# Fitting an antibody around a phenylalanine in a PucR helix-turn-helix domain

A phenylalanine sits in a short loop between helices of the target, the PucR C-terminal helix-turn-helix domain-containing protein from Mycobacteriaceae. The starting antibody Fv meets it with both heavy and light chains. Every structure and outcome here is a computational prediction, with no experimental measurement behind it.

Target sequence: MALEAPEQRDSNVRVFDDSMLGIAAVSAPEVTRKLSEITLGPFNALPSDERLILSETFAVWLDHNGSISEAAAALFCHPNTVRNRLRRIEEHTGRSLTAPRELAELCLAFEIAKRTAS

Starting antibody: VH: EVQLVESGAEVKKPGSSVKVSCKASGGTFSKYIITWVRQAPGQGLEWVGGFSLVSGTANYAQKFQGRVTITADESTSTAYMELTSLTSEDTAVYYCARDIWTEDEYYAPWGQGTLVTVSS VL: DIQLTQSPSSLSASVGDRVTITCQASQDIEGAINWYQQKPGKAPNLLIYDASTLQTGVPSRFRGSGSGTDFTFTISSLQPEDIATYYCQQDYARHWTFGQGTRLEIK

Here is the predicted structure of the unmutated complex.
Amino acid sequence: MALEAPEQRDSNVRVFDDSMLGIAAVSAPEVTRKLSEITLGPFNALPSDERLILSETFAVWLDHNGSISEAAAALFCHPNTVRNRLRRIEEHTGRSLTAPRELAELCLAFEIAKRTAS
Amino acid sequence: EVQLVESGAEVKKPGSSVKVSCKASGGTFSKYIITWVRQAPGQGLEWVGGFSLVSGTANYAQKFQGRVTITADESTSTAYMELTSLTSEDTAVYYCARDIWTEDEYYAPWGQGTLVTVSS
Amino acid sequence: DIQLTQSPSSLSASVGDRVTITCQASQDIEGAINWYQQKPGKAPNLLIYDASTLQTGVPSRFRGSGSGTDFTFTISSLQPEDIATYYCQQDYARHWTFGQGTRLEIK
């Protein structure tokens, strides 16, 4: 797996995600699959509509640098709804969003799950 | 205090389009949602849709999909709602509202309403 | 879309009465309910958000409660200026919806 992803110009070649997190997610499939299973096991037991909502909320929250109010505006919901969804992610993964190492594990696990879903 | 001023009343023929504006003053335009709600004579409130200034995307009630476009111009603090293919069922007062929240506060000022009358 | 059903559709009460209006959601929406007051000829005015939080400047006689699917709006002692139509509204999902409204009149 190349550390320097090529420019994203050709859709016929499955372009790597522009982020380093995406590159890491595909670099060691046996290890990354196991990490995702450990981190997201109980989360993956949730109904699919609930998993989709929580995953989207997490991704949007990350895209806005952890800002609850910006994520809420992007998701068309109240900030407390975002807080509650993020809390549910913590509950179902056993990871804290305020612990930097645990957040990093969640980011990687969700990226792996996104790329292995079909 | 944020104040929202809407454009004036409109009389339209069936099959035409209308574009209502909503200008905000007294606050920042960013980091919130602009929504449109209508009320037909003697009826309740109906959400038409909204536009997120954070994501730059719009959401529309299913009933209006394909007929409504909501946009915003941050440089003028003005939002727009355009509704096409009008019928008499679209006769209503159209309100804009602005959902402004920070980490600790939520404000939802409303415009005065724009009457749109669709008649032949 | 999430449907909101208000009860009653209308009611009459005397000044000083306790007034209760309910709102039932078609699915669990946690606490994502707002309550609006609309006086005749005027735009709606937000009274309560997040099920129970009073908007700044709203009299303490107004109260909201509930979570999940069942929500309640209460006026502890009805005043003459409270004549209005009241709406619940959810902002849990991307597509917002309103209840059908409850018209409140003085006996």

Numbering runs sequentially along each chain. Each candidate is made from, and compared with, the parent: the best design so far.

## Light CDR-L3 and the neighboring loops

The first candidate carries light Ala93Arg, replacing a CDR-L3 alanine that only grazes target Phe76. It outperforms the starting design in silico and becomes the parent. The arginine rests against target Ile53 and forms a salt bridge with target Glu56. It probably suits this helix because it offers both a hydrocarbon stem and a positive tip.

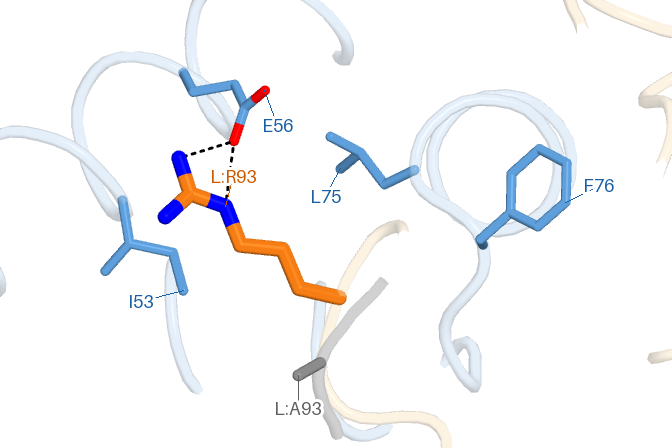
Light Ala93Arg near target Ile53, Glu56 and Phe76, with the old side chain gray, the new one orange and target residues blue. These views use one predicted model apiece and draw its polar contacts as dashes; the text goes by what most predictions agree on, which may be fewer bonds.

Next come heavy Glu103Thr and Tyr106Ser in CDR-H3, with light Gly31Asn in CDR-L1. Glu103 pairs with target Arg83, Tyr106 leans on target His78, and Gly31 makes no lasting contact. This candidate also outperforms its parent in silico, so all three mutations are kept. Both heavy positions let go of the target, light Asn31 brushes target Thr81 and Asn84, and light Arg94 gains a backbone hydrogen bond to target Leu75. The surrendered contacts seem dispensable, but no single mutation can take the credit.

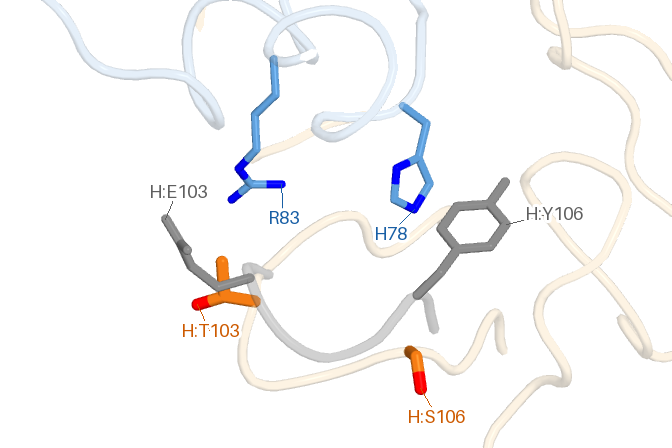
Heavy Glu103Thr and Tyr106Ser near target His78 and Arg83.

## Both chains around target Phe76

Heavy Phe51Tyr and Ser52Ala in CDR-H2 are combined with light Tyr92Arg. Phe51 skims target Phe76, while Ser52 lies against it and hydrogen-bonds to the backbone of target Ala73. Tyr92 contacts target Ile53 and bonds through its backbone to target Arg85. The candidate roughly matches the parent in silico and is not adopted. Ala52 keeps the ring contact without the hydrogen bond. Arg92 gains a salt bridge to target Asp49 but sits near the like charge of Arg85, so gains and losses may cancel.

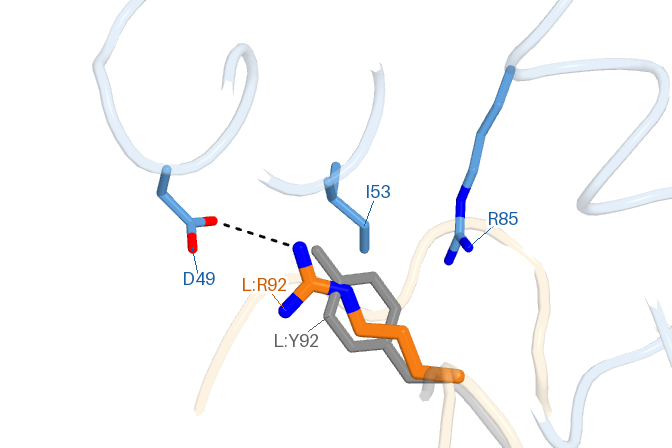
Light Tyr92Arg near target Asp49, Ile53 and Arg85.

Light Trp96Glu changes a CDR-L3 residue that lies against target Phe76 and hydrogen-bonds to its backbone. In silico, the candidate underperforms by a wide margin. The glutamate makes no stable contact and the antibody moves, separating heavy Trp47 from Phe76 and light Glu30 from target Arg85 and Arg88. New contacts elsewhere do not compensate. A carboxylate probably cannot replace an indole, which both covers the ring and donates a hydrogen bond.

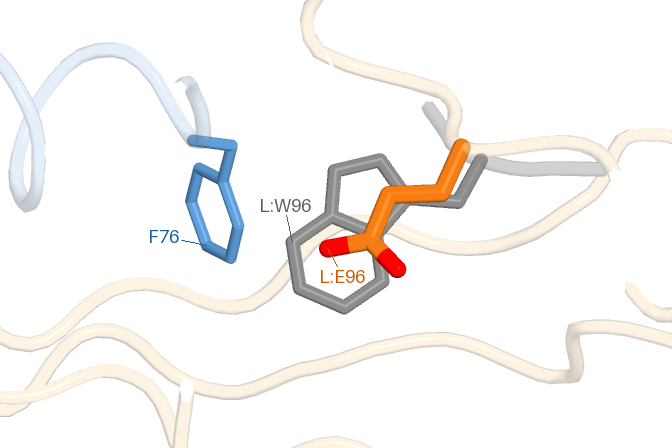
Light Trp96Glu beside target Phe76.

Heavy Phe51Glu alters a residue with only a glancing contact to target Phe76. The candidate performs on a par with the parent in silico, and the parent stays. Glu51 is just as peripheral, suggesting that this side chain contributes little to recognition.

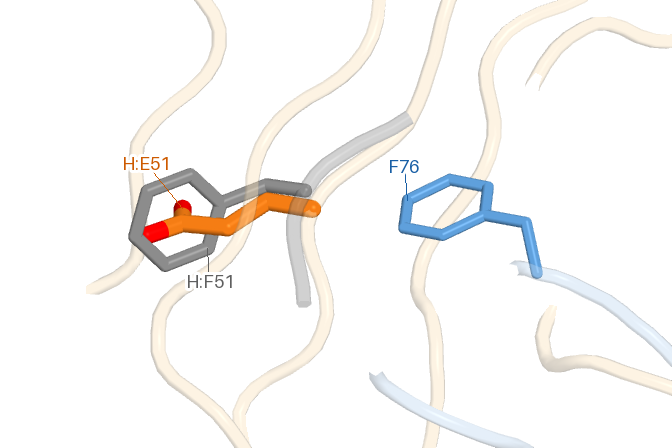
Heavy Phe51Glu near target Phe76.

## The Glu56 helix and its surroundings

The following candidate joins heavy Phe51Lys, light Asn31Glu and light Arg93His. Phe51 and Asn31 touch the target lightly, whereas Arg93 engages target Ile53 and Glu56. It underperforms in silico and is set aside. His93 retains Ile53 and hydrogen-bonds to target Glu56 and Arg85, but the salt bridge is gone, as is the one between light Glu30 and Arg85. Weaker charge pairing is a plausible cause, though the mutations are not separated.

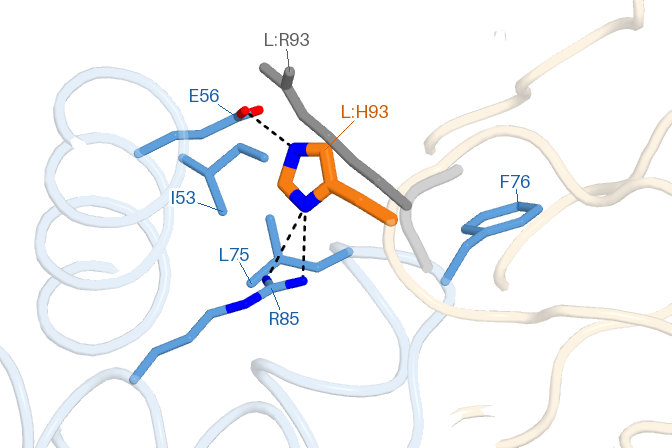
Light Arg93His among target Ile53, Glu56 and Arg85.

Heavy Ser55Arg, light Thr53Ser and light Arg93Ser are tried together. Ser55 rests on target Ala74, Thr53 has no regular partner, and Arg93 pairs with target Glu56. The result severely underperforms the parent in silico. Heavy Arg55 now reaches Glu56, but light Ser93 merely brushes target Phe76, and the antibody repositions, losing the heavy Trp47 contact with that ring. Supplying the charge from another loop apparently does not rescue this combination.

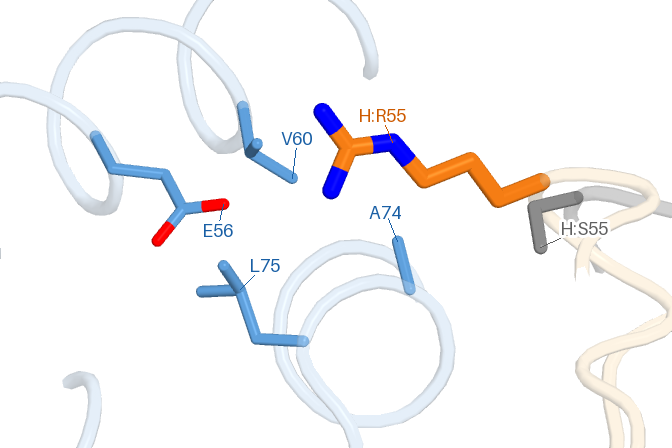
Heavy Ser55Arg near target Glu56, Val60, Ala74 and Leu75.

## From target Glu70 to His78

Heavy Val54Ser accompanies light Asp91Leu and Trp96Gly. Val54 sits against target Glu70 and Ala73, Asp91 skims the target loop from Phe76 to His78, and Trp96 holds Phe76. This candidate underperforms badly in silico. No reliable binding arrangement is predicted, so its contacts cannot be read. Losing the indole is a likely contributor, given the result with light Trp96Glu.

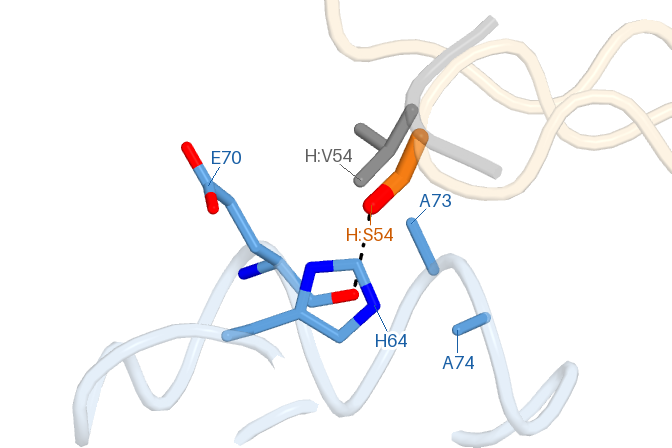
Heavy Val54Ser near target His64, Glu70, Ala73 and Ala74.

Heavy Ile33Ala shortens a CDR-H1 side chain spanning target Ala73 and Phe76, while light Asn31Gly removes one that grazes target Thr81 and Asn84. The pair strongly underperforms in silico. Ala33 reaches only Phe76, Gly31 loses touch, and the antibody settles differently, breaking the salt bridges of light Glu30 and Arg93. The isoleucine's bulk may help seat the antibody, although the glycine could share the blame.

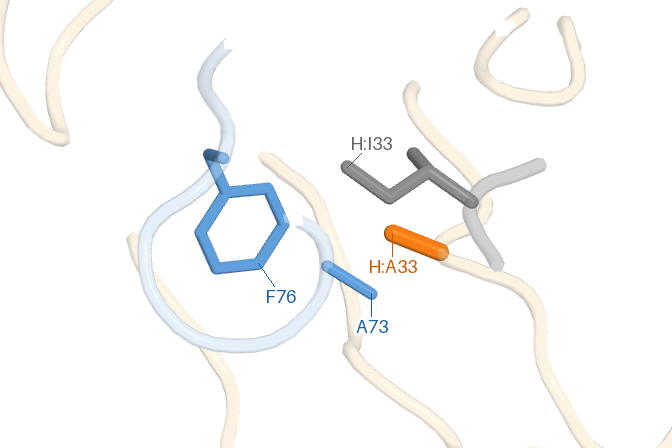
Heavy Ile33Ala beside target Ala73 and Phe76.

Heavy Ile100Tyr changes a CDR-H3 residue with no persistent target contact, and light Tyr49Thr changes a framework residue lying against target His78. Together they outperform the parent in silico and are carried forward. Tyr100 still does not engage the target, and Thr49 only brushes His78. The contacts do not explain the gain.

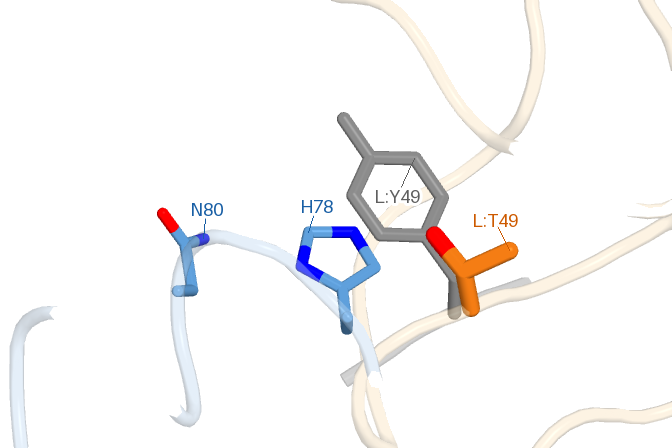
Light Tyr49Thr near target His78 and Asn80.

Heavy Ser52Arg enlarges the residue that contacts target Phe76 and the Ala73 backbone. The candidate underperforms sharply in silico. Arg52 forms a salt bridge with target Glu70, but it loses Phe76 and the hydrogen bond. Heavy Trp47 and Val54 lose their contacts too. Since alanine was tolerated in an earlier combination, crowding is a likelier cause than the missing hydroxyl.

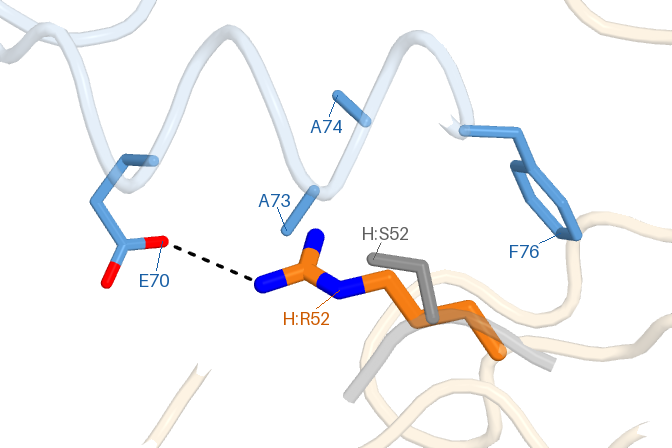
Heavy Ser52Arg among target Glu70, Ala73, Ala74 and Phe76.

## Where CDR-L3 and CDR-H2 meet the target

Heavy Phe51Trp and Tyr100Lys arrive with light Arg93Gly. Of the original residues, only Arg93 has substantial contacts, with target Ile53 and Glu56. In silico, this candidate greatly underperforms the parent. Gly93 offers only faint contacts, and light Arg94 loses its backbone bond to target Leu75. Removing the arginine probably matters, and glycine may loosen the loop, but the heavy mutations could also contribute.

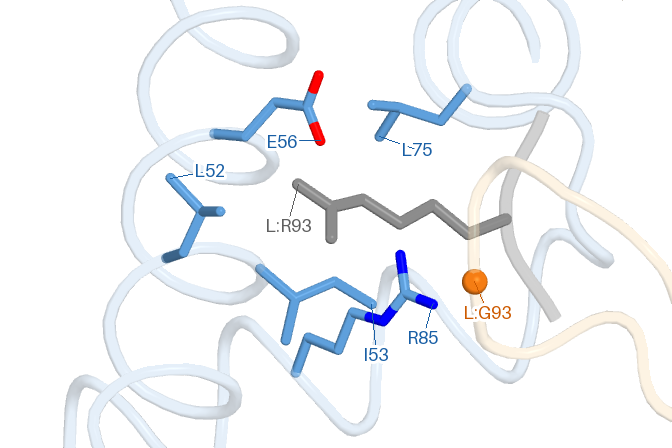
Light Arg93Gly near target Ile53, Glu56, Leu75 and Arg85.

Light Asp91Leu is now tested alone, at a position that lightly touches target Phe76, Cys77 and His78. It underperforms in silico, and the gap is large. Leu91 gains a backbone hydrogen bond to His78, yet light Glu30 and Arg93 lose their salt bridges and heavy Trp47 leaves Phe76. The small, polar aspartate may support a loop shape that leucine disturbs.

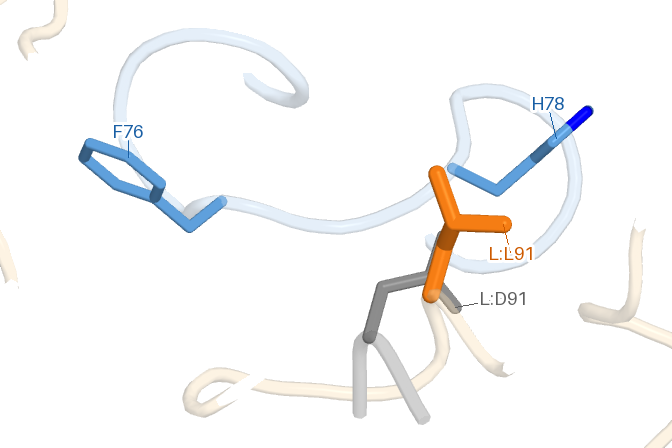
Light Asp91Leu beside target Phe76 and His78.

Another candidate combines heavy Gly50Ile, Ser52Glu and Tyr100Gly. Gly50 skims target Phe76, Ser52 contacts that ring and target Ala73, and Tyr100 has no firm target contact. It drastically underperforms in silico. The prediction yields no trustworthy complex. Larger side chains at heavy positions 50 and 52 may crowd Phe76, though no mutation is isolated.

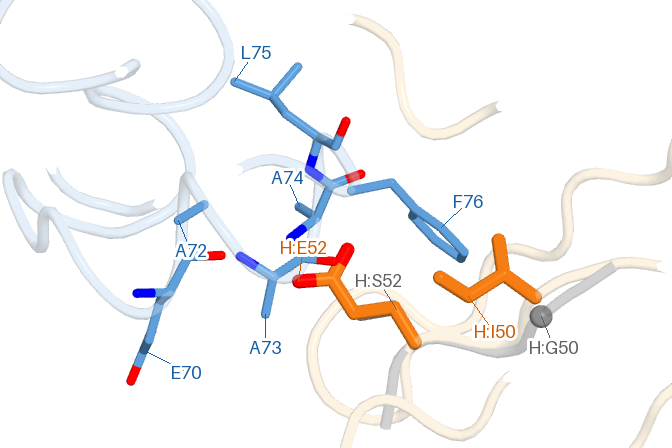
Heavy Ser52Glu and Gly50Ile, laid onto the parent's pose, near target Glu70, Ala73 and Phe76.

Light Tyr92Phe, Arg93Asn and Arg94Gly change consecutive CDR-L3 residues. Tyr92 and Arg93 contact target Ile53, both arginines pair with target Glu56, and Arg94 also bonds to the backbone of target Ala74 and Leu75. This set underperforms by a large margin in silico. Phe92 keeps the backbone bond to target Arg85 but trades Ile53 for target Thr81, while Asn93 and Gly94 make only slight contact. Leaving Glu56 without its positive partners is the likeliest explanation.

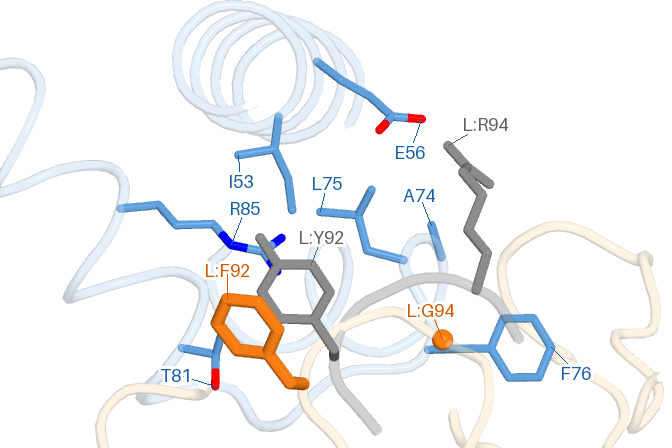
Light Arg94Gly and Tyr92Phe near target Ile53, Glu56, Leu75, Thr81 and Arg85.

## Target Phe76 and Arg85

Heavy Gly50Tyr and Asn59Val both concern target Phe76, which Gly50 grazes and Asn59 lies against. The candidate underperforms steeply in silico. No dependable docking emerges. As with isoleucine, tyrosine at heavy position 50 may occupy space the ring needs, but Val59 could also be responsible.

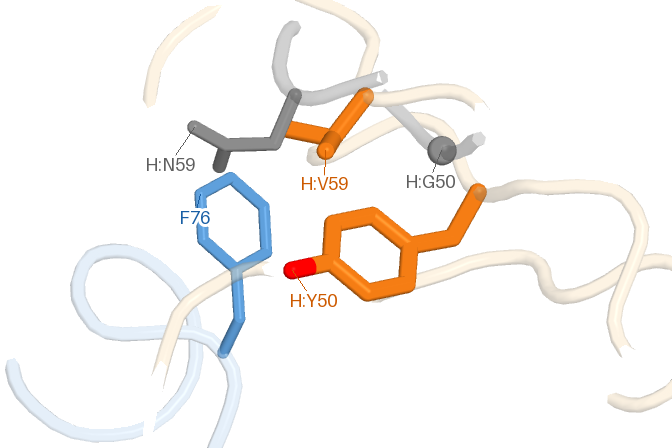
Heavy Asn59Val and Gly50Tyr beside target Phe76.

Heavy Ser52Asn is combined with light Glu30Arg and Tyr92Arg. Ser52 adjoins target Ala73 and Phe76, Glu30 in CDR-L1 pairs with target Arg85, and Tyr92 contacts target Ile53 and Arg85. In silico, the combination underperforms markedly. The antibody cannot be placed with confidence. Because Arg92 was tolerated in an earlier combination, suspicion falls on crowding by Asn52 and on added repulsion between Arg30 and Arg85.

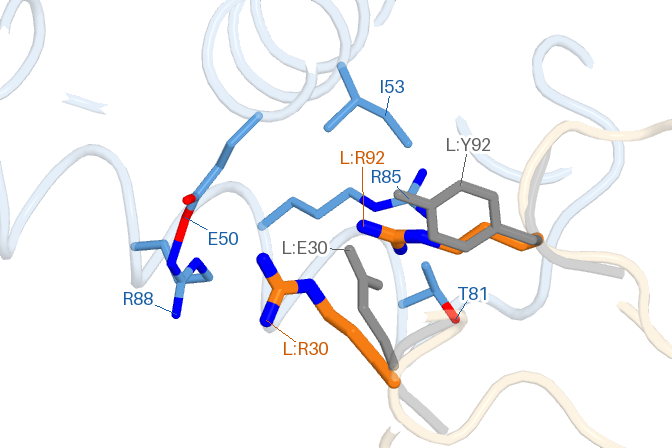
Light Glu30Arg and Tyr92Arg, laid onto the parent's pose, near target Ile53, Arg85 and Arg88.

## What the target asks of a binder

The best design carries heavy Ile100Tyr, Glu103Thr and Tyr106Ser with light Gly31Asn, Tyr49Thr and Ala93Arg. It far outperforms the starting antibody in silico, and its interface is predicted with confidence.

Final antibody: VH: EVQLVESGAEVKKPGSSVKVSCKASGGTFSKYIITWVRQAPGQGLEWVGGFSLVSGTANYAQKFQGRVTITADESTSTAYMELTSLTSEDTAVYYCARDYWTTDESYAPWGQGTLVTVSS VL: DIQLTQSPSSLSASVGDRVTITCQASQDIENAINWYQQKPGKAPNLLITDASTLQTGVPSRFRGSGSGTDFTFTISSLQPEDIATYYCQQDYRRHWTFGQGTRLEIK

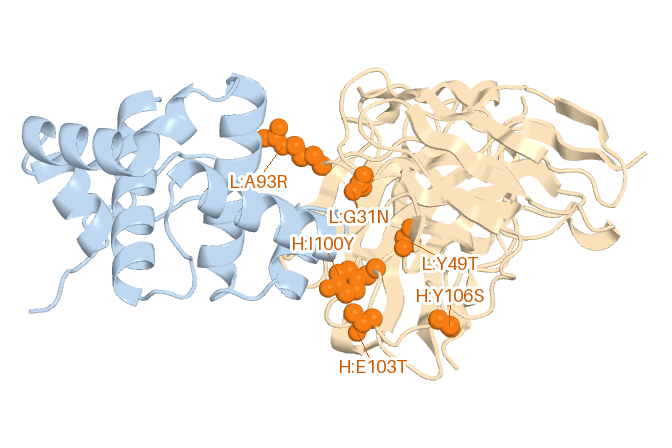
The final complex, with the target pale blue, the antibody pale orange and side chains that differ from the start as orange spheres.

The predictions favor a close-fitting pocket for target Phe76, lined by light Trp96 and heavy Ile33, Trp47 and Asn59. They favor small residues at heavy positions 50 and 52 and aspartate over leucine at light 91, while heavy 51 appears tolerant.

Around that pocket, they favor complementary charge: light Arg93 and Arg94 for target Glu56, with their stems against target Ile53 and Leu75, and acidic light Glu30 for target Arg85. The target's Arg83 salt bridge and the tyrosine contacts with its His78 appear optional.

The predictions disfavor crowding Phe76, removing light Trp96 or stripping the positive charge from CDR-L3. A new salt bridge or hydrogen bond is not expected to strengthen binding if it displaces these central contacts.